# Designing a minibinder against DsbH

The site on the bacterial disulfide bond reductase DsbH poses a mixed chemical problem. An exposed hydrophobic patch lies among lysines, an arginine and polar loops, so a binder has to cover nonpolar surface while accommodating nearby charges. All structures and binding effects here are computed, not measured, and may be mistaken.

Target sequence: MKTIISAIMMVMFSMGMNAQNRLENAKKEAMENKELILLSFSGSDWCIPCIKLHKNIIETEDFSKLRSDKIIVYINADFPRNKKNQLSSDIKKENASLADQYNPKGLFPYTLLLDSDGKVVKKWEGLPSENALAFSKEIRDLQQQQTR

Starting binder, 72 residues: GYELDEEDYEIAEELFEDYLEDYERDGLGREARLARRLYERLKENGTDEEMMEFLYYFASSDEFEEYLERYA

Structure prediction before any mutation:
Amino acid sequence: MKTIISAIMMVMFSMGMNAQNRLENAKKEAMENKELILLSFSGSDWCIPCIKLHKNIIETEDFSKLRSDKIIVYINADFPRNKKNQLSSDIKKENASLADQYNPKGLFPYTLLLDSDGKVVKKWEGLPSENALAFSKEIRDLQQQQTR
Amino acid sequence: GYELDEEDYEIAEELFEDYLEDYERDGLGREARLARRLYERLKENGTDEEMMEFLYYFASSDEFEEYLERYA
Repeated sequence: MKTIISAIMMVMFSMGMNAQNRLENAKKEAMENKELILLSFSGSDWCIPCIKLHKNIIETEDFSKLRSDKIIVYINADFPRNKKNQLSSDIKKENASLADQYNPKGLFPYTLLLDSDGKVVKKWEGLPSENALAFSKEIRDLQQQQTR
Repeated sequence: GYELDEEDYEIAEELFEDYLEDYERDGLGREARLARRLYERLKENGTDEEMMEFLYYFASSDEFEEYLERYA
């Protein structure tokens, strides 16, 4: 009961301030730390190529180093179908808004690299052909090109 | 644009069955009812190509609801 109450209060406060602003918070961090923003559109419980992208790239140490080295800020706009996996209404609303702006064709998986102004630097439609190492190296190279 | 291979279609069917089971615990919504009805019809009387199309739309498209309304 205490753990559940504490988690609810923290989530409610964060959701009221951050759920509508995940992209804006990412832009601020990217500006301050000279990062790029990686925005992915996924269907975690139905989309087979999305599941493969997560397993083969996102969940690897090569990718995790992009985040820990402050190369990227990562946003996953997930669209689950199963009732047990549904996101909070604020997160679903923000994910829908991100899709309206960045994924109007409704591609899954769809992955974009944005600069700190939210401008598209690179996009991958579908499952990338690169493995985790090559995918991560390309992003590091692009981050170096975008910063002075 | 991802093409599903034979193993992917097996996984897609497992994911679809999990989707149905999840909704059956809490009562089916409109989409899940249409999906079950079409899936059962395809299992009984559909071609392999029709079943593969169903699973493709489920496992790799955001147009699954539109597909169901058209064919269920």

The target's patch comprises Trp46, Ile48, Pro49 and Ile51, with Lys52 beside it. Target Arg81, Asn82, Lys83 and Lys84 form a positively charged loop. Each round makes changes to the binder and compares the result with the current lead, initially the starting design.

## Round 1: Asp22Thr/Ser60Leu

Predicted binding is weaker. In helix 1, Asp22 hydrogen-bonds to the backbone of target Lys83 and Lys84, whereas threonine only rests against Lys84. Leu60, in a loop, gains firmer contact with target Pro49. The lost hydrogen bonds may outweigh that gain, though neither change is isolated.

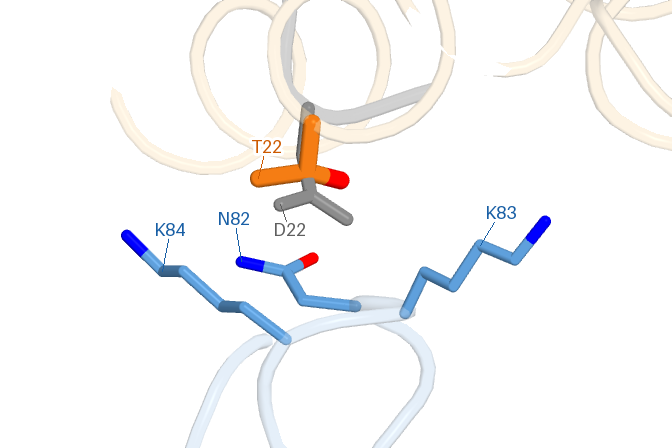
Asp22Thr by target Asn82, Lys83 and Lys84, with the old side chain gray, the new one orange and target residues blue. Each close-up shows one of several predicted models, with close polar atoms joined by dashes; the description keeps to bonds found in a majority of the models.

## Round 2: Asp8Ser/Asp26Glu

Computed binding goes down. Ser8 trades a salt bridge with target Lys52 for a hydrogen bond, and Glu26 touches target Lys83 without the former salt bridge. Binder Tyr2 also leaves target Pro49 and Lys52. Poorer charge pairing along helix 1 is a plausible cause.

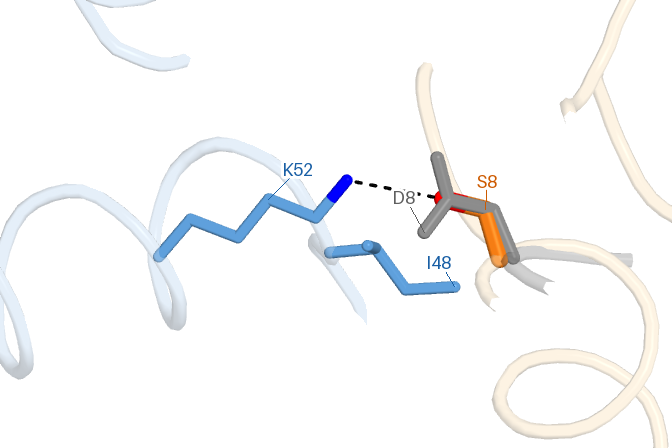
Asp8Ser by target Ile48 and Lys52.

## Round 3: Leu4Val/Asp22Asn

This pair is predicted to be strongly deleterious. Valine shortens a loop side chain that lies against target Ile48, and asparagine removes the charge facing the target's basic loop. The complex cannot be modelled reliably, so the new contacts are unknown.

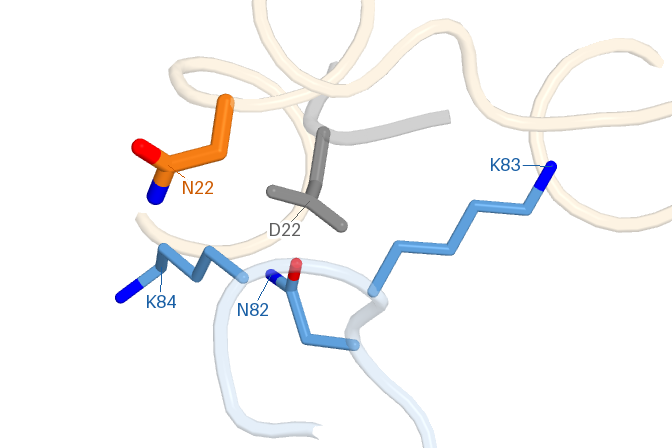
Asp22Asn by target Asn82, Lys83 and Lys84.

## Round 4: Ala59Ile

The variant is predicted to bind much more weakly. Ala59, in helix 3, makes a backbone-to-backbone hydrogen bond with target Ile48, which isoleucine replaces with nonpolar contact. Binder Leu4 loses that same target residue, and Tyr2 loses target Leu127. The added bulk probably prevents a close approach.

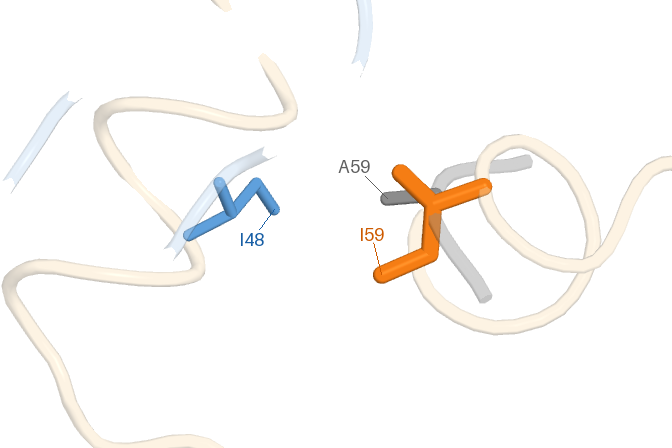
Ala59Ile by target Ile48, with the old binder laid onto the new pose.

## Round 5: Leu15Ile/Ala59Val

Predicted binding is far weaker. In helix 1, Ile15 keeps target Trp46 but exchanges Ile48 for Ile51. Val59 loses the backbone hydrogen bond, as isoleucine did, and binder Phe58 leaves target Trp46. Crowding at position 59 fits, although Ile15 may contribute.

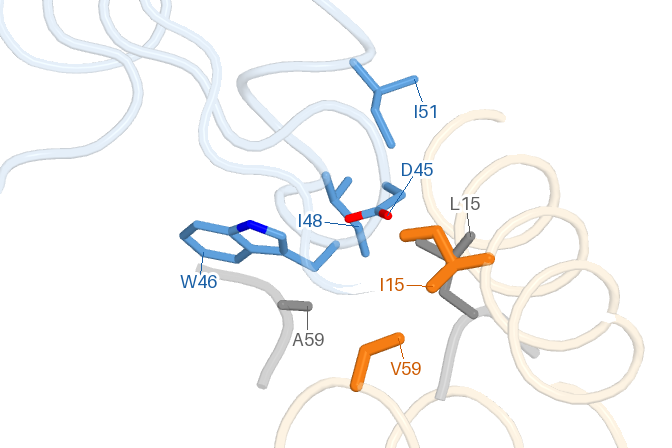
Leu15Ile/Ala59Val by target Asp45, Trp46, Ile48 and Ile51.

## Round 6: Leu4Met/Ala72Leu

Computed binding goes up. Met4 only grazes target Ile48, while binder Tyr2 now reaches it. Binder Arg25 moves away from the like charge of target Lys84, and Phe64 leaves target Arg81. The C-terminal residue stays off the interface. These contacts do not clearly explain the gain or assign it to either change. Both carry forward into the current lead.

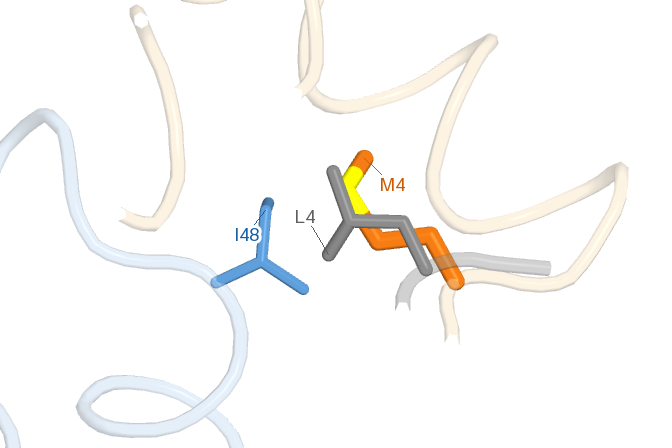
Leu4Met by target Ile48.

## Round 7: Tyr57Phe

The change is predicted to be neutral. Tyr57, in helix 3, only brushes target Arg81, and phenylalanine makes no lasting contact. The hydroxyl appears dispensable, and the current lead stands.

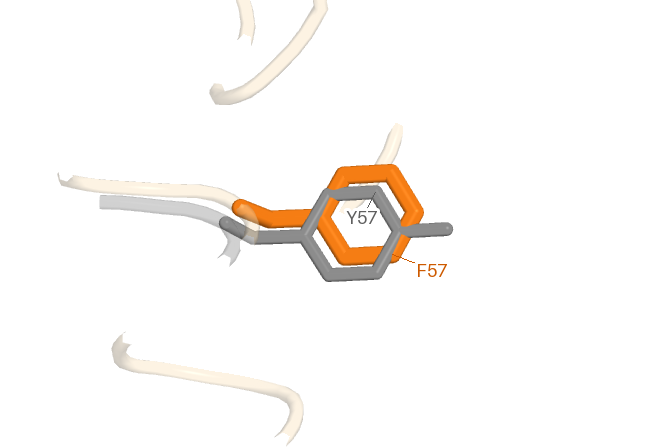
Tyr57Phe, with no target residue close enough to draw.

## Round 8: Ser60Asp

This variant is predicted to bind more weakly. Ser60 sits at the edge of target Trp46 and Pro49. Aspartate skims Trp46 and Arg81 without forming a salt bridge, so it may be paying for an unpaired charge beside nonpolar surface.

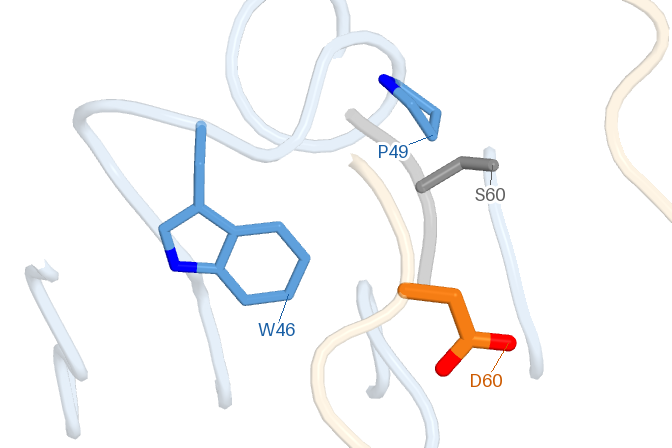
Ser60Asp by target Trp46 and Pro49.

## Round 9: Asp22Glu

Computed binding drops sharply. Glutamate keeps the hydrogen bond to the backbone of target Lys84 but loses Lys83 altogether, and binder Tyr2 slips off target Lys52. The charge is unchanged, which suggests that the loop needs aspartate's shorter reach.

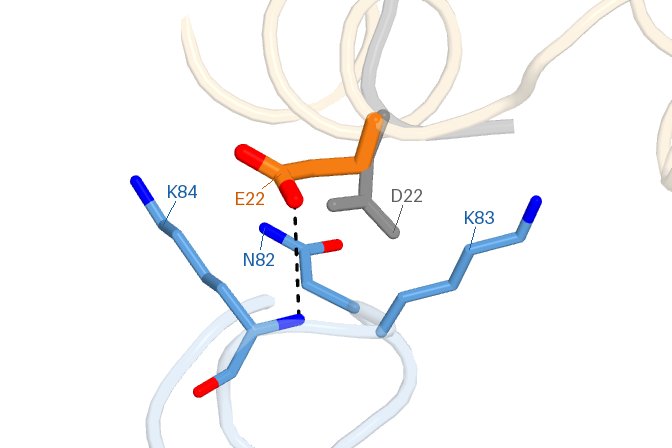
Asp22Glu by target Asn82, Lys83 and Lys84.

## Round 10: Glu31Leu

Predicted binding is much stronger. Neither residue at this helix 2 position holds a contact with the target, yet the binder settles into a different orientation. Binder Asp5 gains a salt bridge with target Lys52, Glu7 lies against that lysine as Tyr2 leaves it, and Met4 settles onto target Ile48.

The effect is evidently indirect: leucine may alter how the binder's own helices fit together. This design, which retains Met4 and Leu72, becomes the current lead.

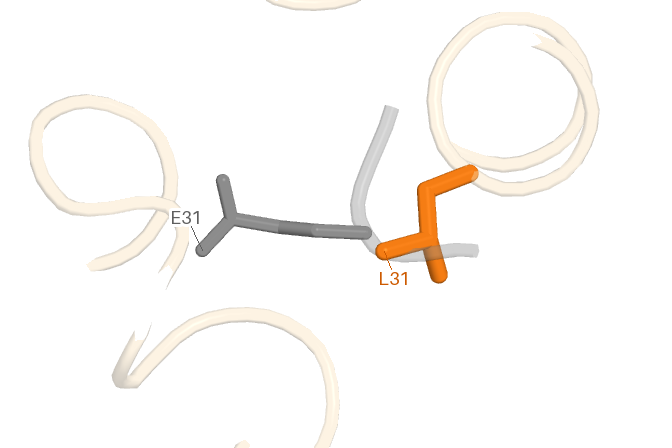
Glu31Leu, with the old binder laid onto the new pose and no target residue close enough to draw.

## Round 11: Tyr2Phe

Removing this hydroxyl is predicted to be deleterious. Tyr2, in the N-terminal loop, spans target Pro49 and Leu127, but phenylalanine reaches only Pro49. Tyrosine makes no hydrogen bond to the target in this orientation, so its extra length may be what counts.

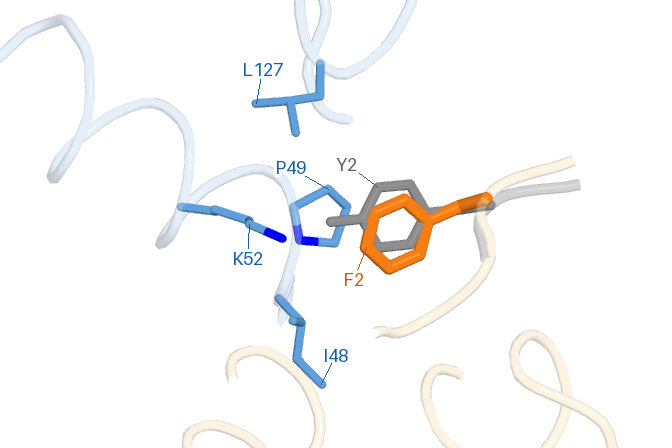
Tyr2Phe by target Ile48, Pro49, Lys52 and Leu127.

## Round 12: Ser60Asp

On the current lead, this change is predicted to be neutral. Position 60 now rests against target Arg81 as either serine or aspartate. A charge is probably easier to accommodate here than beside the hydrophobic patch in round 8. Serine stays.

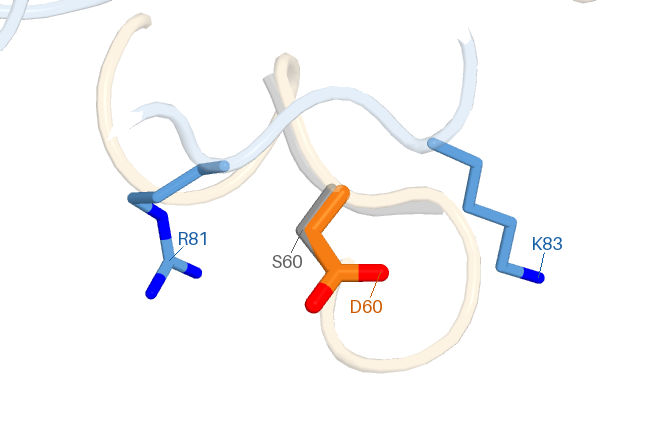
Ser60Asp by target Arg81 and Lys83.

## Round 13: Leu31Gln

Computed binding falls steeply. Glutamine also stays clear of the target, but the binder reorients. Its Tyr2 returns to target Lys52, Asp5 loses its salt bridge, and Met4 leaves target Ile48. Since uncharged glutamine behaves like glutamate, leucine's advantage likely comes from hydrophobicity more than from removing a charge.

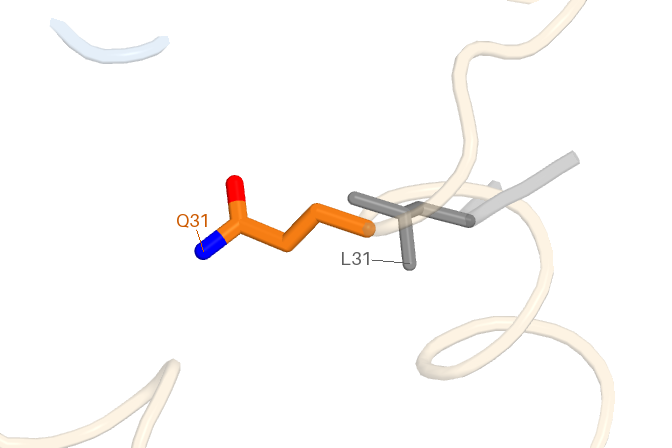
Leu31Gln, with the old binder laid onto the new pose and no target residue close enough to draw.

## Round 14: Leu55Tyr

Predicted binding is essentially unchanged. In helix 3, tyrosine keeps leucine's contact with target Ile48 and adds Trp46, while binder Met52 reaches target Pro49. However, binder Asp18 loses its salt bridge to target Lys84, and Asp22 its hydrogen bond to target Asn82. Gains and losses may cancel, and leucine stays.

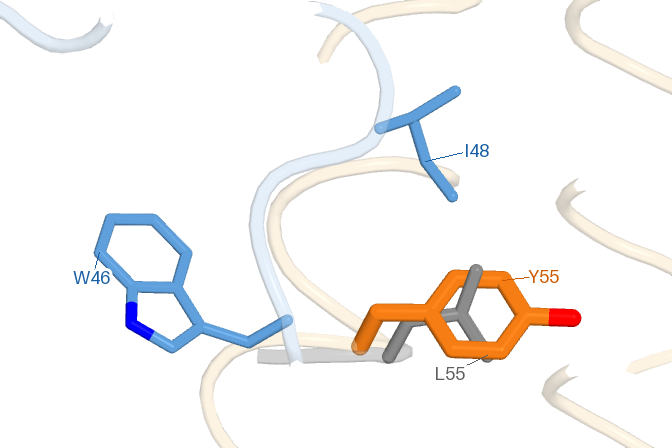
Leu55Tyr by target Trp46 and Ile48.

## Round 15: Asp62Glu

Computed binding holds level. Asp62, in the loop before helix 4, forms a salt bridge with target Lys83, which the longer glutamate only brushes. The bridge seems to add little, and the change is not kept.

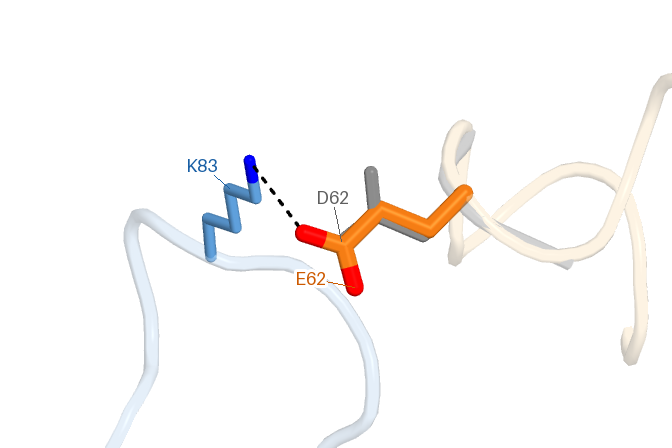
Asp62Glu by target Lys83.

## Round 16: Asp62Lys

Reversing the charge is also predicted to be neutral. Lys62 stays off the target, and binder Asp26 pairs with target Lys83 instead, perhaps compensating. The current lead stands.

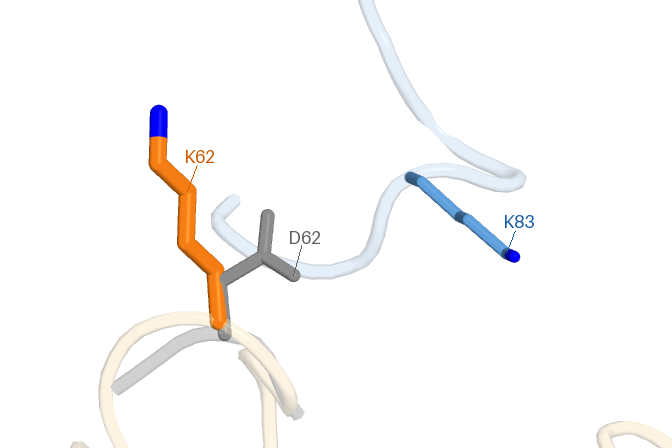
Asp62Lys by target Lys83.

## Round 17: Asp18Glu/Tyr56Ala

The variant is predicted to bind about as tightly as the current lead. Glu18, in helix 1, preserves the salt bridge with target Lys84. Ala56, in helix 3, loses tyrosine's side-chain interactions with target Arg81 but keeps the backbone hydrogen bond to it and still touches target Trp46. The ring may be dispensable, unless Glu18 offsets its loss. Neither change is kept.

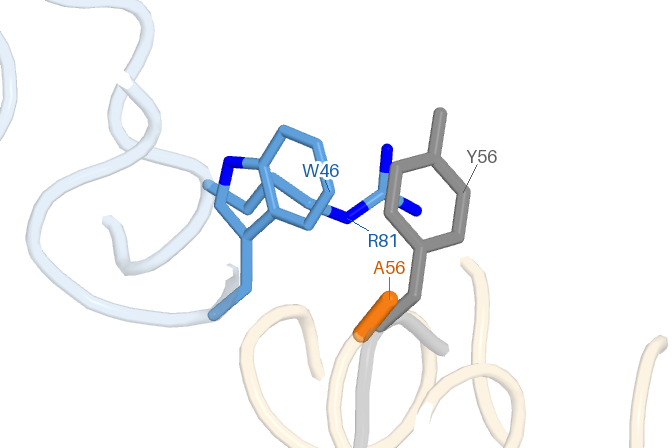
Tyr56Ala by target Trp46 and Arg81.

## Round 18: Asp22Tyr/Ala59Trp

Predicted binding is much weaker. Tyr22 gives up aspartate's hydrogen bond to target Asn82 and salt bridge to Lys84. Trp59 lies against target Arg81 but loses alanine's backbone hydrogen bond to Asn82. Both rings are probably too large for these closely fitted positions, though their effects cannot be separated.

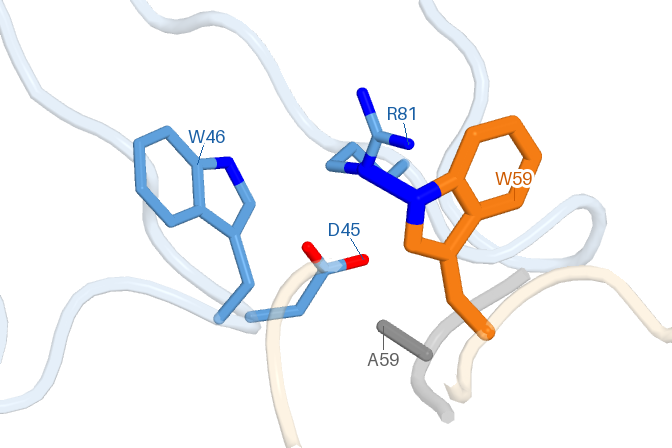
Ala59Trp by target Asp45, Trp46 and Arg81.

## Round 19: Tyr19Asn/Ser61Pro

Computed binding scarcely moves. In helix 1, Tyr19 touches target Asp45 and Asn82 and hydrogen-bonds to the Asp45 backbone. Asparagine bonds to Asn82 instead, which may compensate. Pro61 loses a marginal loop contact with target Lys83, and the backbone bond of binder Ala59 also goes. The pair is not kept.

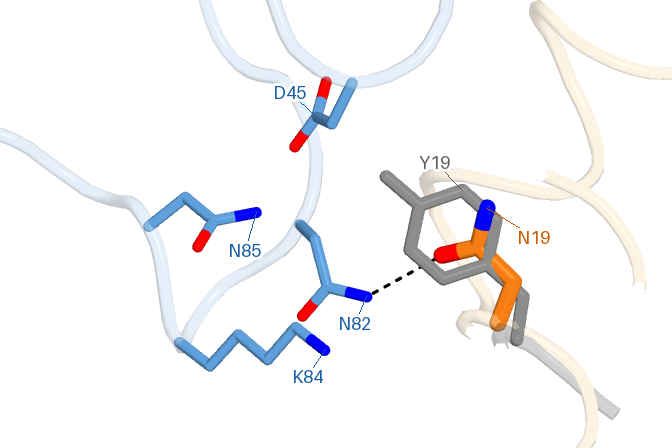
Tyr19Asn by target Asp45, Asn82, Lys84 and Asn85.

## The resulting design

The best design carries Leu4Met/Glu31Leu/Ala72Leu. It is predicted to bind far more tightly than the starting binder, with a confidently modelled interface.

Final sequence: GYEMDEEDYEIAEELFEDYLEDYERDGLGRLARLARRLYERLKENGTDEEMMEFLYYFASSDEFEEYLERYL

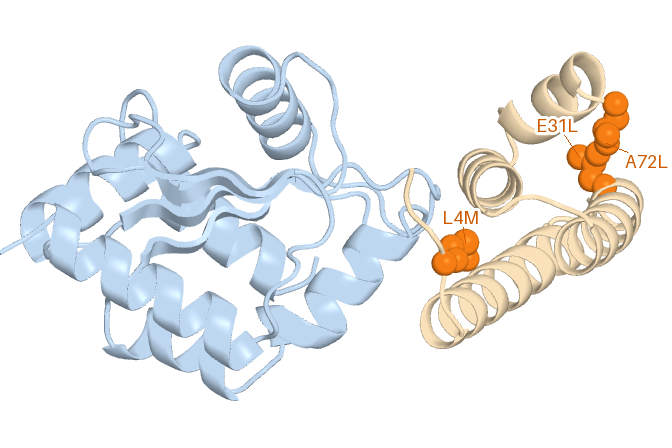
The whole final complex, with the target pale blue, the binder pale orange and side chains that differ from the start as orange spheres.

## What DsbH wants from a binder

The predictions favor nonpolar cover over the target's patch, supplied by binder Met4, Ile11, Leu15 and Leu55, with tyrosine at position 2 spanning target Pro49 and Leu127. Acidic side chains border that cover: binder Asp5, Glu7 and Asp8 pair with target Lys52, Asp18 and Asp22 with Lys84, and Glu63 with Arg81. Several of these roles rest on modelled contacts alone.

The clearest predicted preferences are a short aspartate at binder position 22, a small alanine at 59, and a hydrophobic leucine at 31, which appears to set the orientation from outside the interface. Positions 57 and 62 are tolerant, and 55 accepts tyrosine. The predictions argue against lengthening or replacing Asp22, adding bulk at 59, making 31 polar, or placing an unpaired charge beside the hydrophobic patch.